Interviewer: A loop phenylalanine, ringed by binder side chains, marks this site on our target, a 4-fold beta flower domain-containing protein.

The target sequence is: MTAYLYDLSGEWIAFRPSTDSRYLFDVRGTWIGWFPFHDDEVLTPDGDYLGSVAGDRLIQRFDYVYRGTPGYPGAPAFPGLPAYPGAASHAGSMGGCEDVPLLQHA

The starting minibinder, 78 residues long, is: GALERAYARIRKSMSKAEIIAIAREYGLDTTVSLLRPATVDAPRKIRLLIKDPRNDGLLIFVVLEGDTPTRIRLPPSR

Co-folded model of the target and the binder:
């Protein structure tokens, strides 16, 4: 099942082709990140902190700290584009985080 | 408040030390965290958090690459 991720306003910004996929894509199917630490933290392909998954939100935590530079995982195949999932609720201000900068929503 | 007044003075043209000096001027606490170490191709990336010890819930969030601020934010209270 596709896992859809939203910004804090409830707009769709990213997806995983399955809930356990190591790869994360933007709404256009561009590879934007992956899960190298086997938890909810996402790095870009270049090893920079992209954000963290919290429920159905993808956000940047203010308390993130460098955890090492994982080896490059190799680029994934194009995932196909999922159908637009509709909006989620407006989450408002979640403490200790903000939206991932520069991601475009659908 | 003190956080908002400090935020109004902080500029991307300033160094880390200049921003910390402004924070101290307003009695604010500062914390530095590493986001990424320096590489041959990029300077180290850090995050500076600025908090008012008298007002729990607001902070200033600064990302620096080397000594150059690249992002300066005053997010909504949690």
């Amino acid at each position: 099942m596709t896992a859809y991720l939203y910004d804090l306003s409830g707009e769709w910004i990213a997806f995983r082709p399955s809930t356990d996929s190591r790869y994360l894509f933007d709404v256009r199917g561009t590879w934007i990140g992956w899960f190298p630490f086997h938890d909810d933290e996402v790095l870009t392909p270049d090893g920079d902190y992209l954000g963290s998954v919290a429920g159905d939100r993808l956000i940047q935590r203010f308390d993130y700290v460098y955890r090492g530079t994982p080896g490059y995982p190799g680029a994934p195949a194009f995932p196909g584009l999922p159908a637009y999932p509709g909006a989620a609720s407006h989450a408002g201000s979640m403490g200790g985080c903000e939206d991932v900068p520069l991601l475009q929503h659908a | 408040g003190a956080l908002e007044r400090a935020y109004a003075r902080i500029r991307k043209s300033m160094s880390k030390a200049e921003i910390i000096a402004i924070a101290r001027e307003y009695g604010l606490d500062t914390t530095v965290s590493l986001l990424r170490p320096a590489t041959v191709d990029a300077p180290r990336k850090i995050r500076l958090l600025i908090k008012d010890p008298r007002n729990d819930g607001l902070l200033i969030f600064v990302v620096l690459e080397g000594d150059t601020p690249t992002r300066i934010r005053l997010p909504p209270s949690r």

How do they meet?

Designer: That residue is the target's Phe62. Nearby, the binder's first strand pairs with target Tyr66, and binder arginines reach target Asp48 and Glu98. Every structure and binding verdict here comes from computation rather than experiment.

Interviewer: Binder Lys45, on the second strand, only grazes target Asp48. Does K45R leave affinity intact?

Designer: No, predicted affinity drops. The mutant has no reliable placement on the target, and since the charge is unchanged, that faint contact doesn't explain the loss.

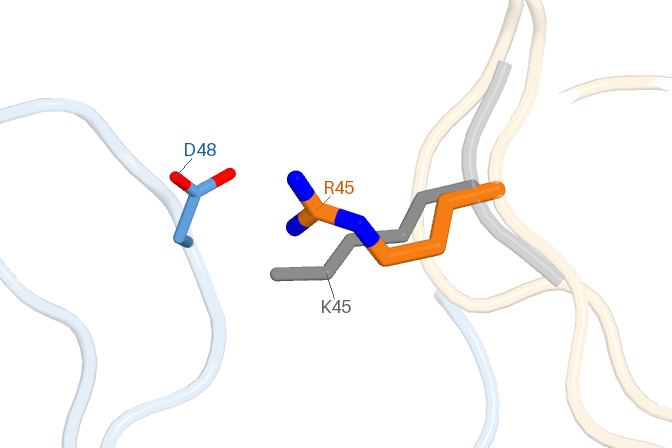
K45R beside target Asp48, with the old side chain gray, the new one orange and the target's residues blue. Throughout, dashed lines are the polar contacts of just the one model drawn; the text counts only contacts that most of the models share.

Interviewer: Binder Leu34, on the first strand, rests against target Tyr66, and their backbones share a hydrogen bond. How does L34P stack up against the start?

Designer: Far behind it in predicted binding, with no dependable pose. Proline lacks a backbone NH and distorts strands, so it probably disrupts the pairing.

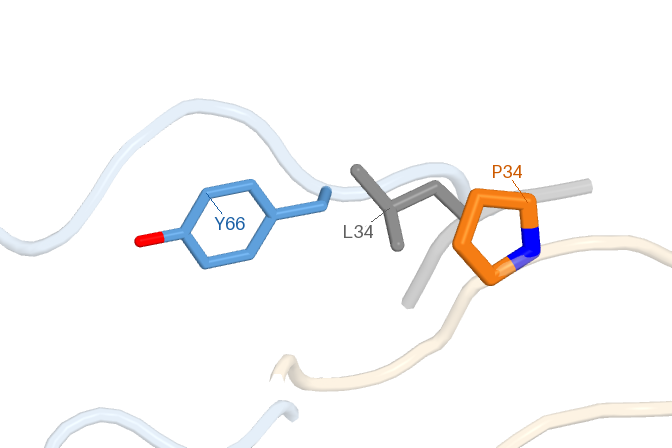
L34P with target Tyr66.

Interviewer: Binder Leu49, on the second strand, just brushes target Phe62. Does L49Y tend to improve or spoil binding?

Designer: It is predicted to spoil it. The mutant's contacts are uncertain, but a tyrosine ring may be too bulky for this spot.

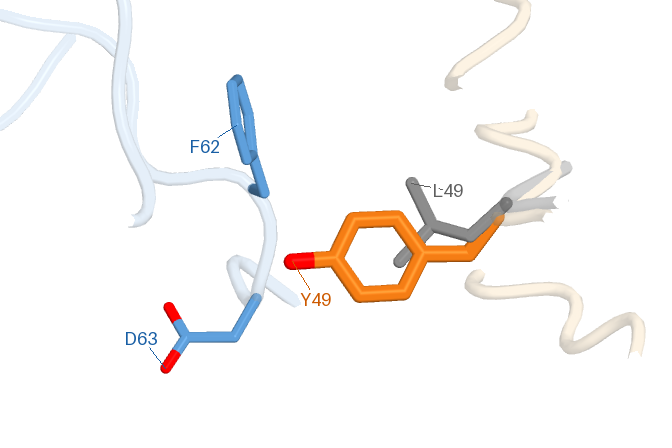
L49Y near target Phe62 and Asp63.

Interviewer: Back at binder Leu34, the partner of target Tyr66, does L34R reduce the binder's hold?

Designer: Yes, the modelled hold is greatly reduced, and no convincing complex emerges. A long, charged side chain seems a poor replacement for a nonpolar one here.

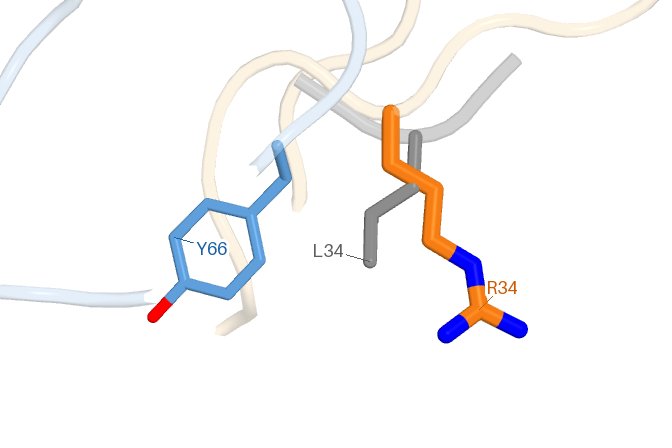
L34R with target Tyr66.

Interviewer: Binder Ser33, on the first strand, hardly reaches target Val65. Is S33L affinity-enhancing, affinity-reducing or neutral?

Designer: Enhancing, by prediction, so this mutant becomes the template, the best design so far and the base for further swaps. Leu33 lies against target Asp63 and Val65, probably burying surface that serine leaves open. Binder Arg47 also trades its hydrogen bond to the backbone of target Tyr64 for one to that of target Arg61.

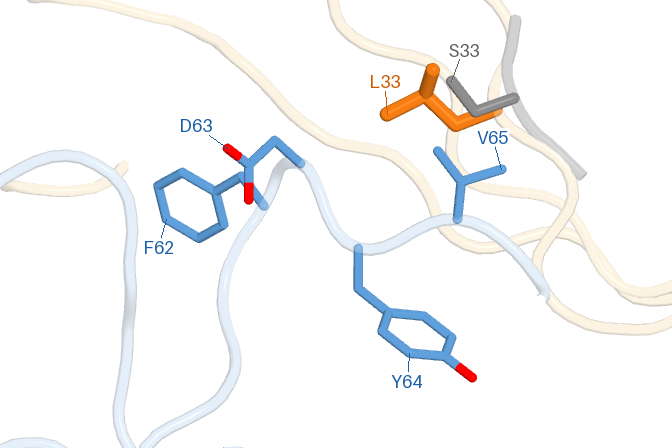
S33L alongside target Phe62, Asp63, Tyr64 and Val65.

Interviewer: Besides making that bond, Arg47, on the binder's second strand, leans on target Phe62. Does R47L leave affinity intact?

Designer: No, computed affinity drops sharply, and the binder's position becomes uncertain. Leucine could cover a ring, but its side chain cannot donate hydrogen bonds, which likely matters.

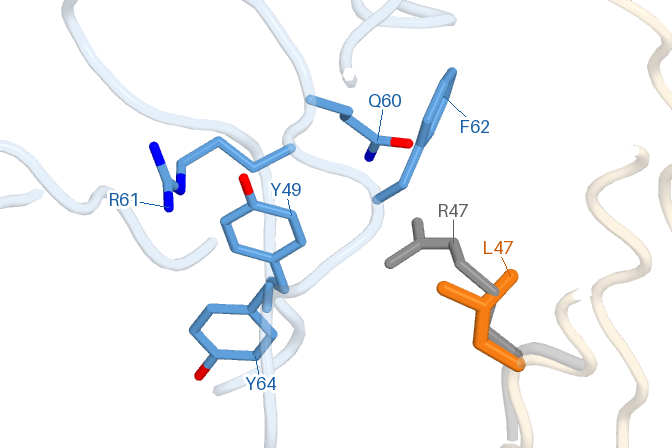
R47L laid onto the earlier design's pose, with target Tyr49, Gln60, Arg61, Phe62 and Tyr64.

Interviewer: Binder Pro75, on the fourth strand, also touches target Phe62. How does P75A compare with the template?

Designer: Far ahead in predicted binding, so it is carried forward. Ala75 still meets Phe62, and binder Pro76 gains a backbone hydrogen bond with target Gly96. Binder Arg47 loses its bond to target Arg61, and binder Arg73 its salt bridge to target Glu98. Removing proline's constraint may let the strand settle against the target well enough to outweigh both losses.

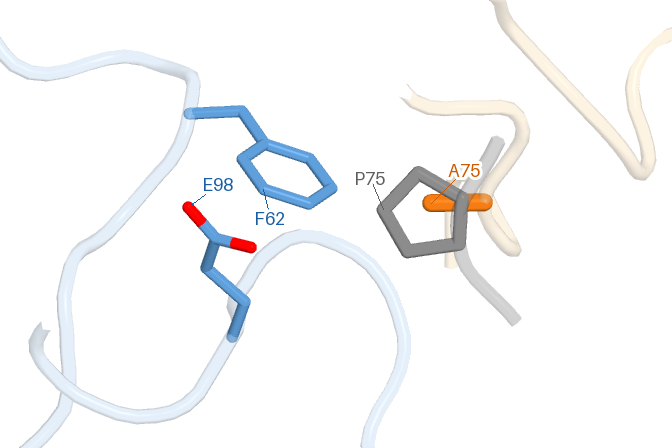
P75A with target Phe62 and Glu98.

Interviewer: Binder Arg47 now hydrogen-bonds to target Gln60 while covering Phe62, and the binder's terminal Arg78 skims target Gly95 and Gly96. Do R47E and R78M together improve or spoil binding?

Designer: They are expected to spoil it badly, leaving no trustworthy pose. I suspect the charge reversal, given the acidic target surface, but this pair cannot separate the two effects.

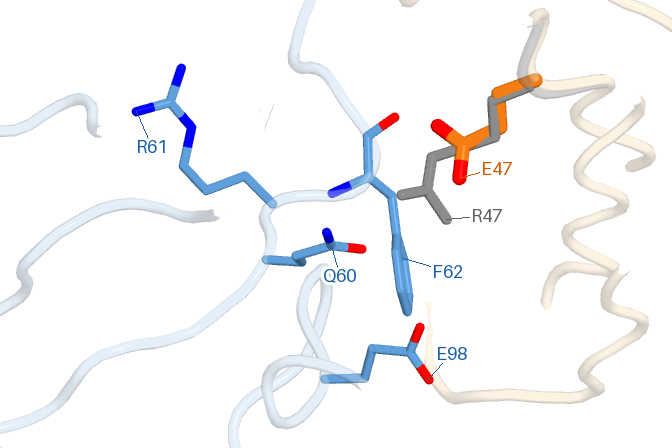
R47E laid onto the earlier design's pose, with target Gln60, Arg61, Phe62 and Glu98.

Interviewer: Binder Ala42, in a loop, has no steady partner, while binder Phe61, on the third strand, contacts target Phe62 and Glu98. Do A42K and F61A reduce the hold?

Designer: No, the predicted hold becomes firmer, and both join the template. Lys42 forms salt bridges with target Asp46 and Asp48, and Ala61 still touches Phe62. Binder Arg71 now lies against target Glu98, binder Arg73 regains its bridge there, and binder Arg47 recovers its bond to the target Arg61 backbone. Added charge pairing, reduced crowding or both could be responsible.

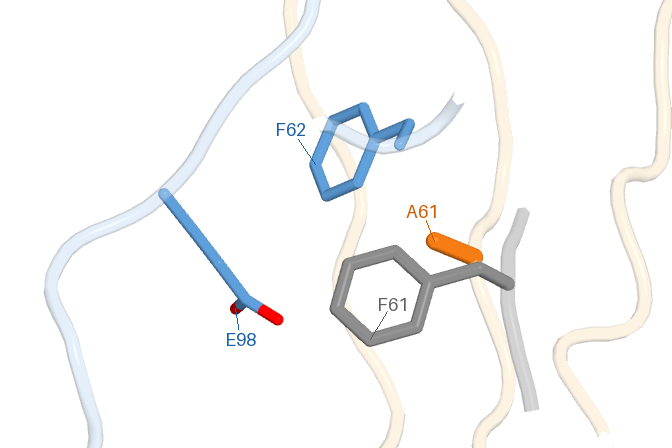
F61A with target Phe62 and Glu98.

Interviewer: How would you categorise L34M, where the binder's leucine pairs with and rests on target Tyr66?

Designer: Affinity-neutral in the predictions, so leucine stays. Methionine keeps both the backbone bond and the packing, plausibly because it is similarly sized and nonpolar.

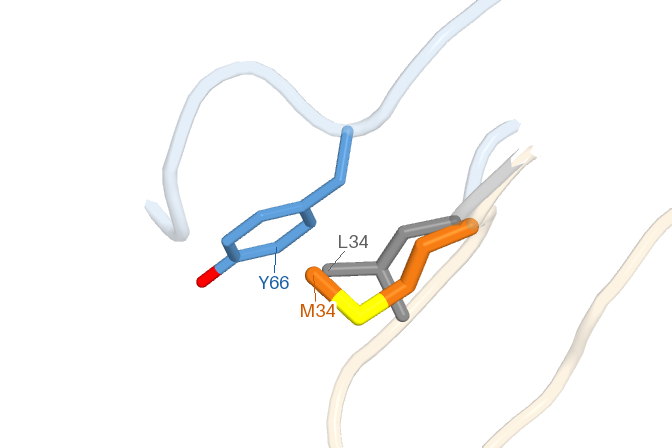
L34M with target Tyr66.

Interviewer: Binder Pro37, in a loop, joins Leu34 against target Tyr66. Does combining L34N and P37S leave affinity intact?

Designer: No, predicted affinity falls steeply. Both new residues still touch Tyr66 and the backbone bond survives, so the contacts don't explain it. Polar side chains may cover the ring less favorably, or the loop may loosen, but neither swap can be singled out.

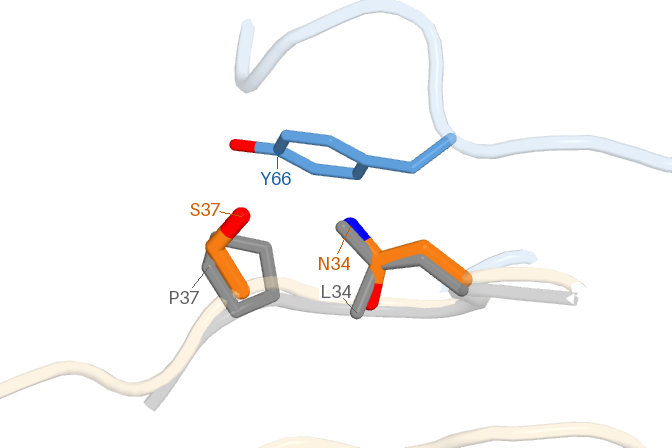
L34N and P37S with target Tyr66.

Interviewer: Binder Ala61 touches target Phe62. Binder Arg71, on the fourth strand, bridges to target Glu98 and lies against it and Pro101. How does A61F with R71Y stack up?

Designer: Far behind the template in computed binding. The restored phenylalanine meets Phe62, and Tyr71 keeps the packing but offers Glu98 a hydrogen bond instead of a salt bridge. Binder Arg47 also loses its bond to target Gln60. Lost charge and added bulk are both plausible causes.

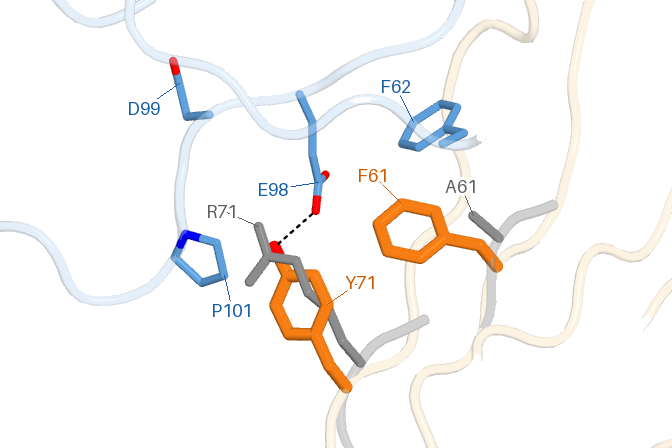
R71Y and A61F with target Phe62, Glu98, Asp99 and Pro101.

Interviewer: In the template, binder Arg47 bonds to target Gln60 and the Arg61 backbone, and covers Phe62. Does R47P improve or spoil binding?

Designer: It is predicted to spoil it severely, with no credible bound arrangement. Proline cannot supply those hydrogen bonds and may also bend the second strand.

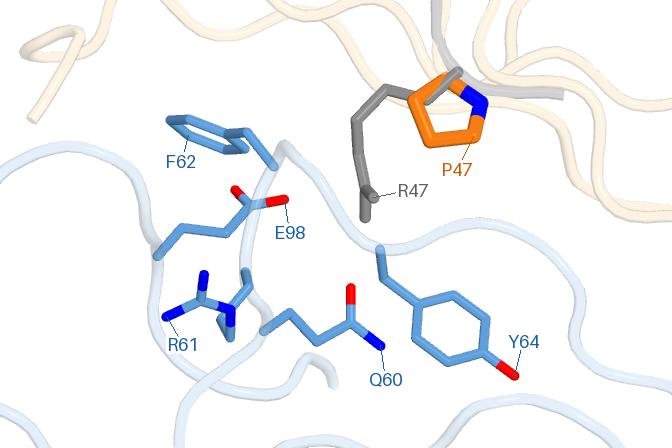
R47P laid onto the earlier design's pose, with target Gln60, Arg61, Phe62, Tyr64 and Glu98.

Interviewer: L34V shortens the binder side chain lying on target Tyr66. Does it reduce the hold?

Designer: No, the modelled hold is about the same, and the template stands. Valine keeps the backbone bond but loses the packing. That suggests a nonpolar, strand-friendly residue suffices, even without reaching the ring.

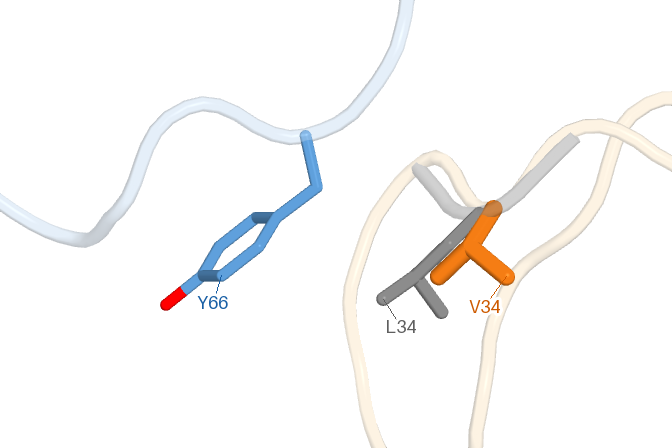
L34V with target Tyr66.

Interviewer: Categorise R71V, which replaces the binder arginine that pairs with target Glu98 and rests on Pro101.

Designer: Affinity-reducing, as computed. Valine scarcely reaches Glu98, and the salt bridge and Pro101 contact disappear. This position seems to benefit from both length and positive charge.

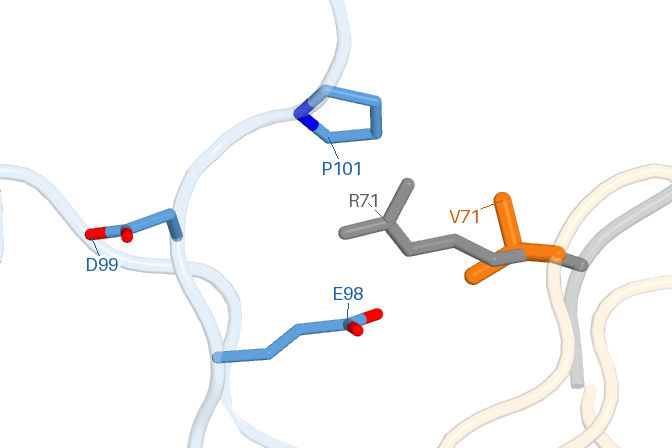
R71V with target Glu98, Asp99 and Pro101.

Interviewer: Binder Lys42 bridges to target Asp46 and Asp48, and binder Arg73, on the fourth strand, to target Glu98. Do K42R and R73H leave affinity intact?

Designer: Yes, predicted affinity is intact, though neither is adopted. Arg42 keeps the Asp48 bridge and bonds to the Asp46 backbone, while His73 touches Glu98 and hydrogen-bonds to it. The new polar contacts may substitute for the old, or opposing effects may cancel.

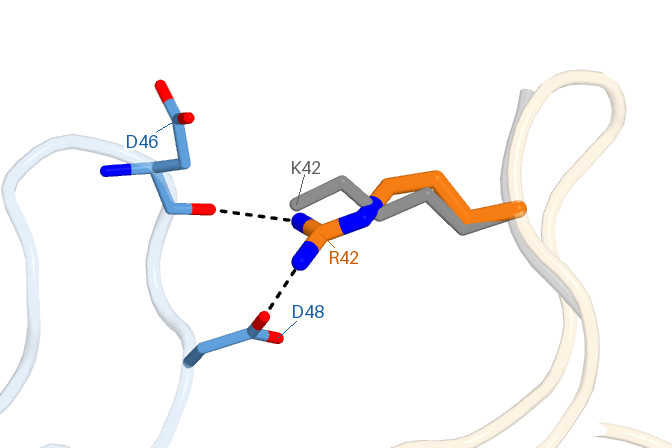
K42R with target Asp46 and Asp48.

Interviewer: Binder Arg36, on the first strand, forms a salt bridge with target Asp48. How does R36K compare with the template?

Designer: Roughly level in predicted binding, so arginine stays. Lysine keeps the bridge, bonds to the target Asp46 backbone and nestles against target Gly47, Asp48 and Tyr66. Binder Lys42 loses its Asp46 bridge, perhaps offsetting those gains.

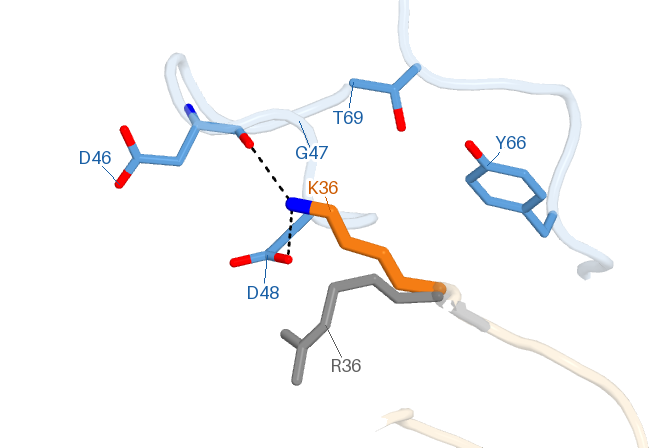
R36K with target Asp46, Gly47, Asp48, Tyr66 and Thr69.

Interviewer: Binder Leu49 still makes only glancing contact with target Phe62. Does L49V improve or spoil binding?

Designer: It seems to do neither in the predictions, and isn't kept. Valine's contact is just as faint. Taken with L49Y, this suggests the position tolerates shrinking better than enlargement.

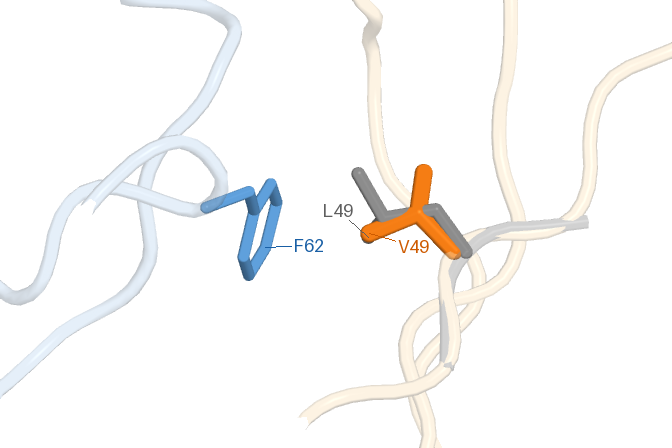
L49V with target Phe62.

Interviewer: R47E, this time alone, changes the binder residue that engages target Gln60, Arg61 and Phe62. Does it reduce the hold?

Designer: Yes, the predicted hold is much weaker, with no reliable pose, so this swap does harm without R78M. Glutamate cannot donate arginine's hydrogen bonds and may be repelled by nearby target acids.

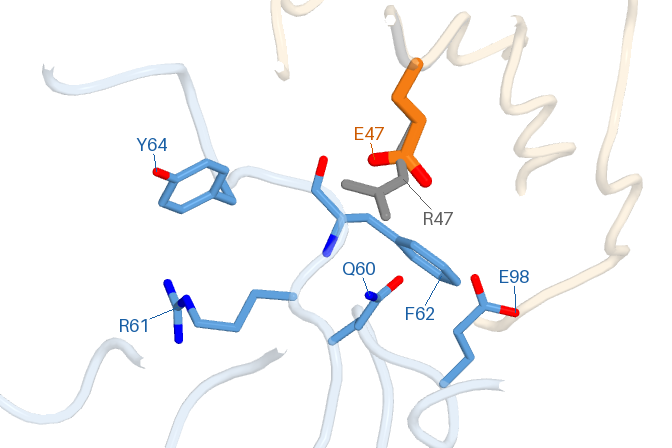
R47E laid onto the earlier design's pose, with target Gln60, Arg61, Phe62, Tyr64 and Glu98.

Interviewer: Which design ranks best overall?

Designer: The one carrying S33L, A42K, F61A and P75A. Its predicted binding is far better than the start's, and its interface is modelled with confidence.

Its sequence is: GALERAYARIRKSMSKAEIIAIAREYGLDTTVLLLRPATVDKPRKIRLLIKDPRNDGLLIAVVLEGDTPTRIRLAPSR

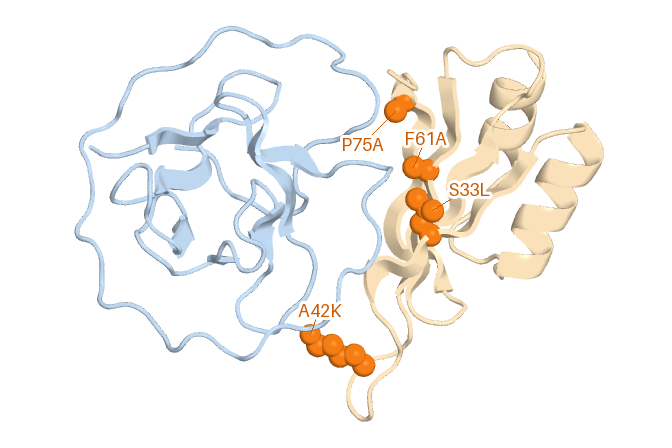
The whole final complex, with the target pale blue, the binder pale orange and side chains that differ from the start as orange spheres.

Interviewer: What does this target want from a binder?

Designer: The predictions favor arginine at binder position 47, lying on target Phe62 and bonding to Gln60 and the Arg61 backbone. Around that ring they favor modest nonpolar side chains: binder Leu59, Ala75 and Ala61, although Ala61 is never assessed alone. Binder Pro76 and Ser77 add backbone bonds to target Gly96.

Along the binder's first strand, they favor leucine at 33 against target Asp63 and Val65, and leucine, methionine or valine at 34, backbone-paired with target Tyr66, with binder Pro37 alongside. Positive charge suits both acidic flanks: arginine or lysine at binder 36 and 42 for target Asp46 and Asp48, and binder Arg71, supported by Arg73, for target Glu98.

In the binder, they argue against leucine, proline or glutamate at 47, proline or arginine at 34, and making 34 and 37 polar together. Valine at 71, tyrosine at 49, arginine at 45 and aromatic rings at both 61 and 71 are also predicted to weaken binding.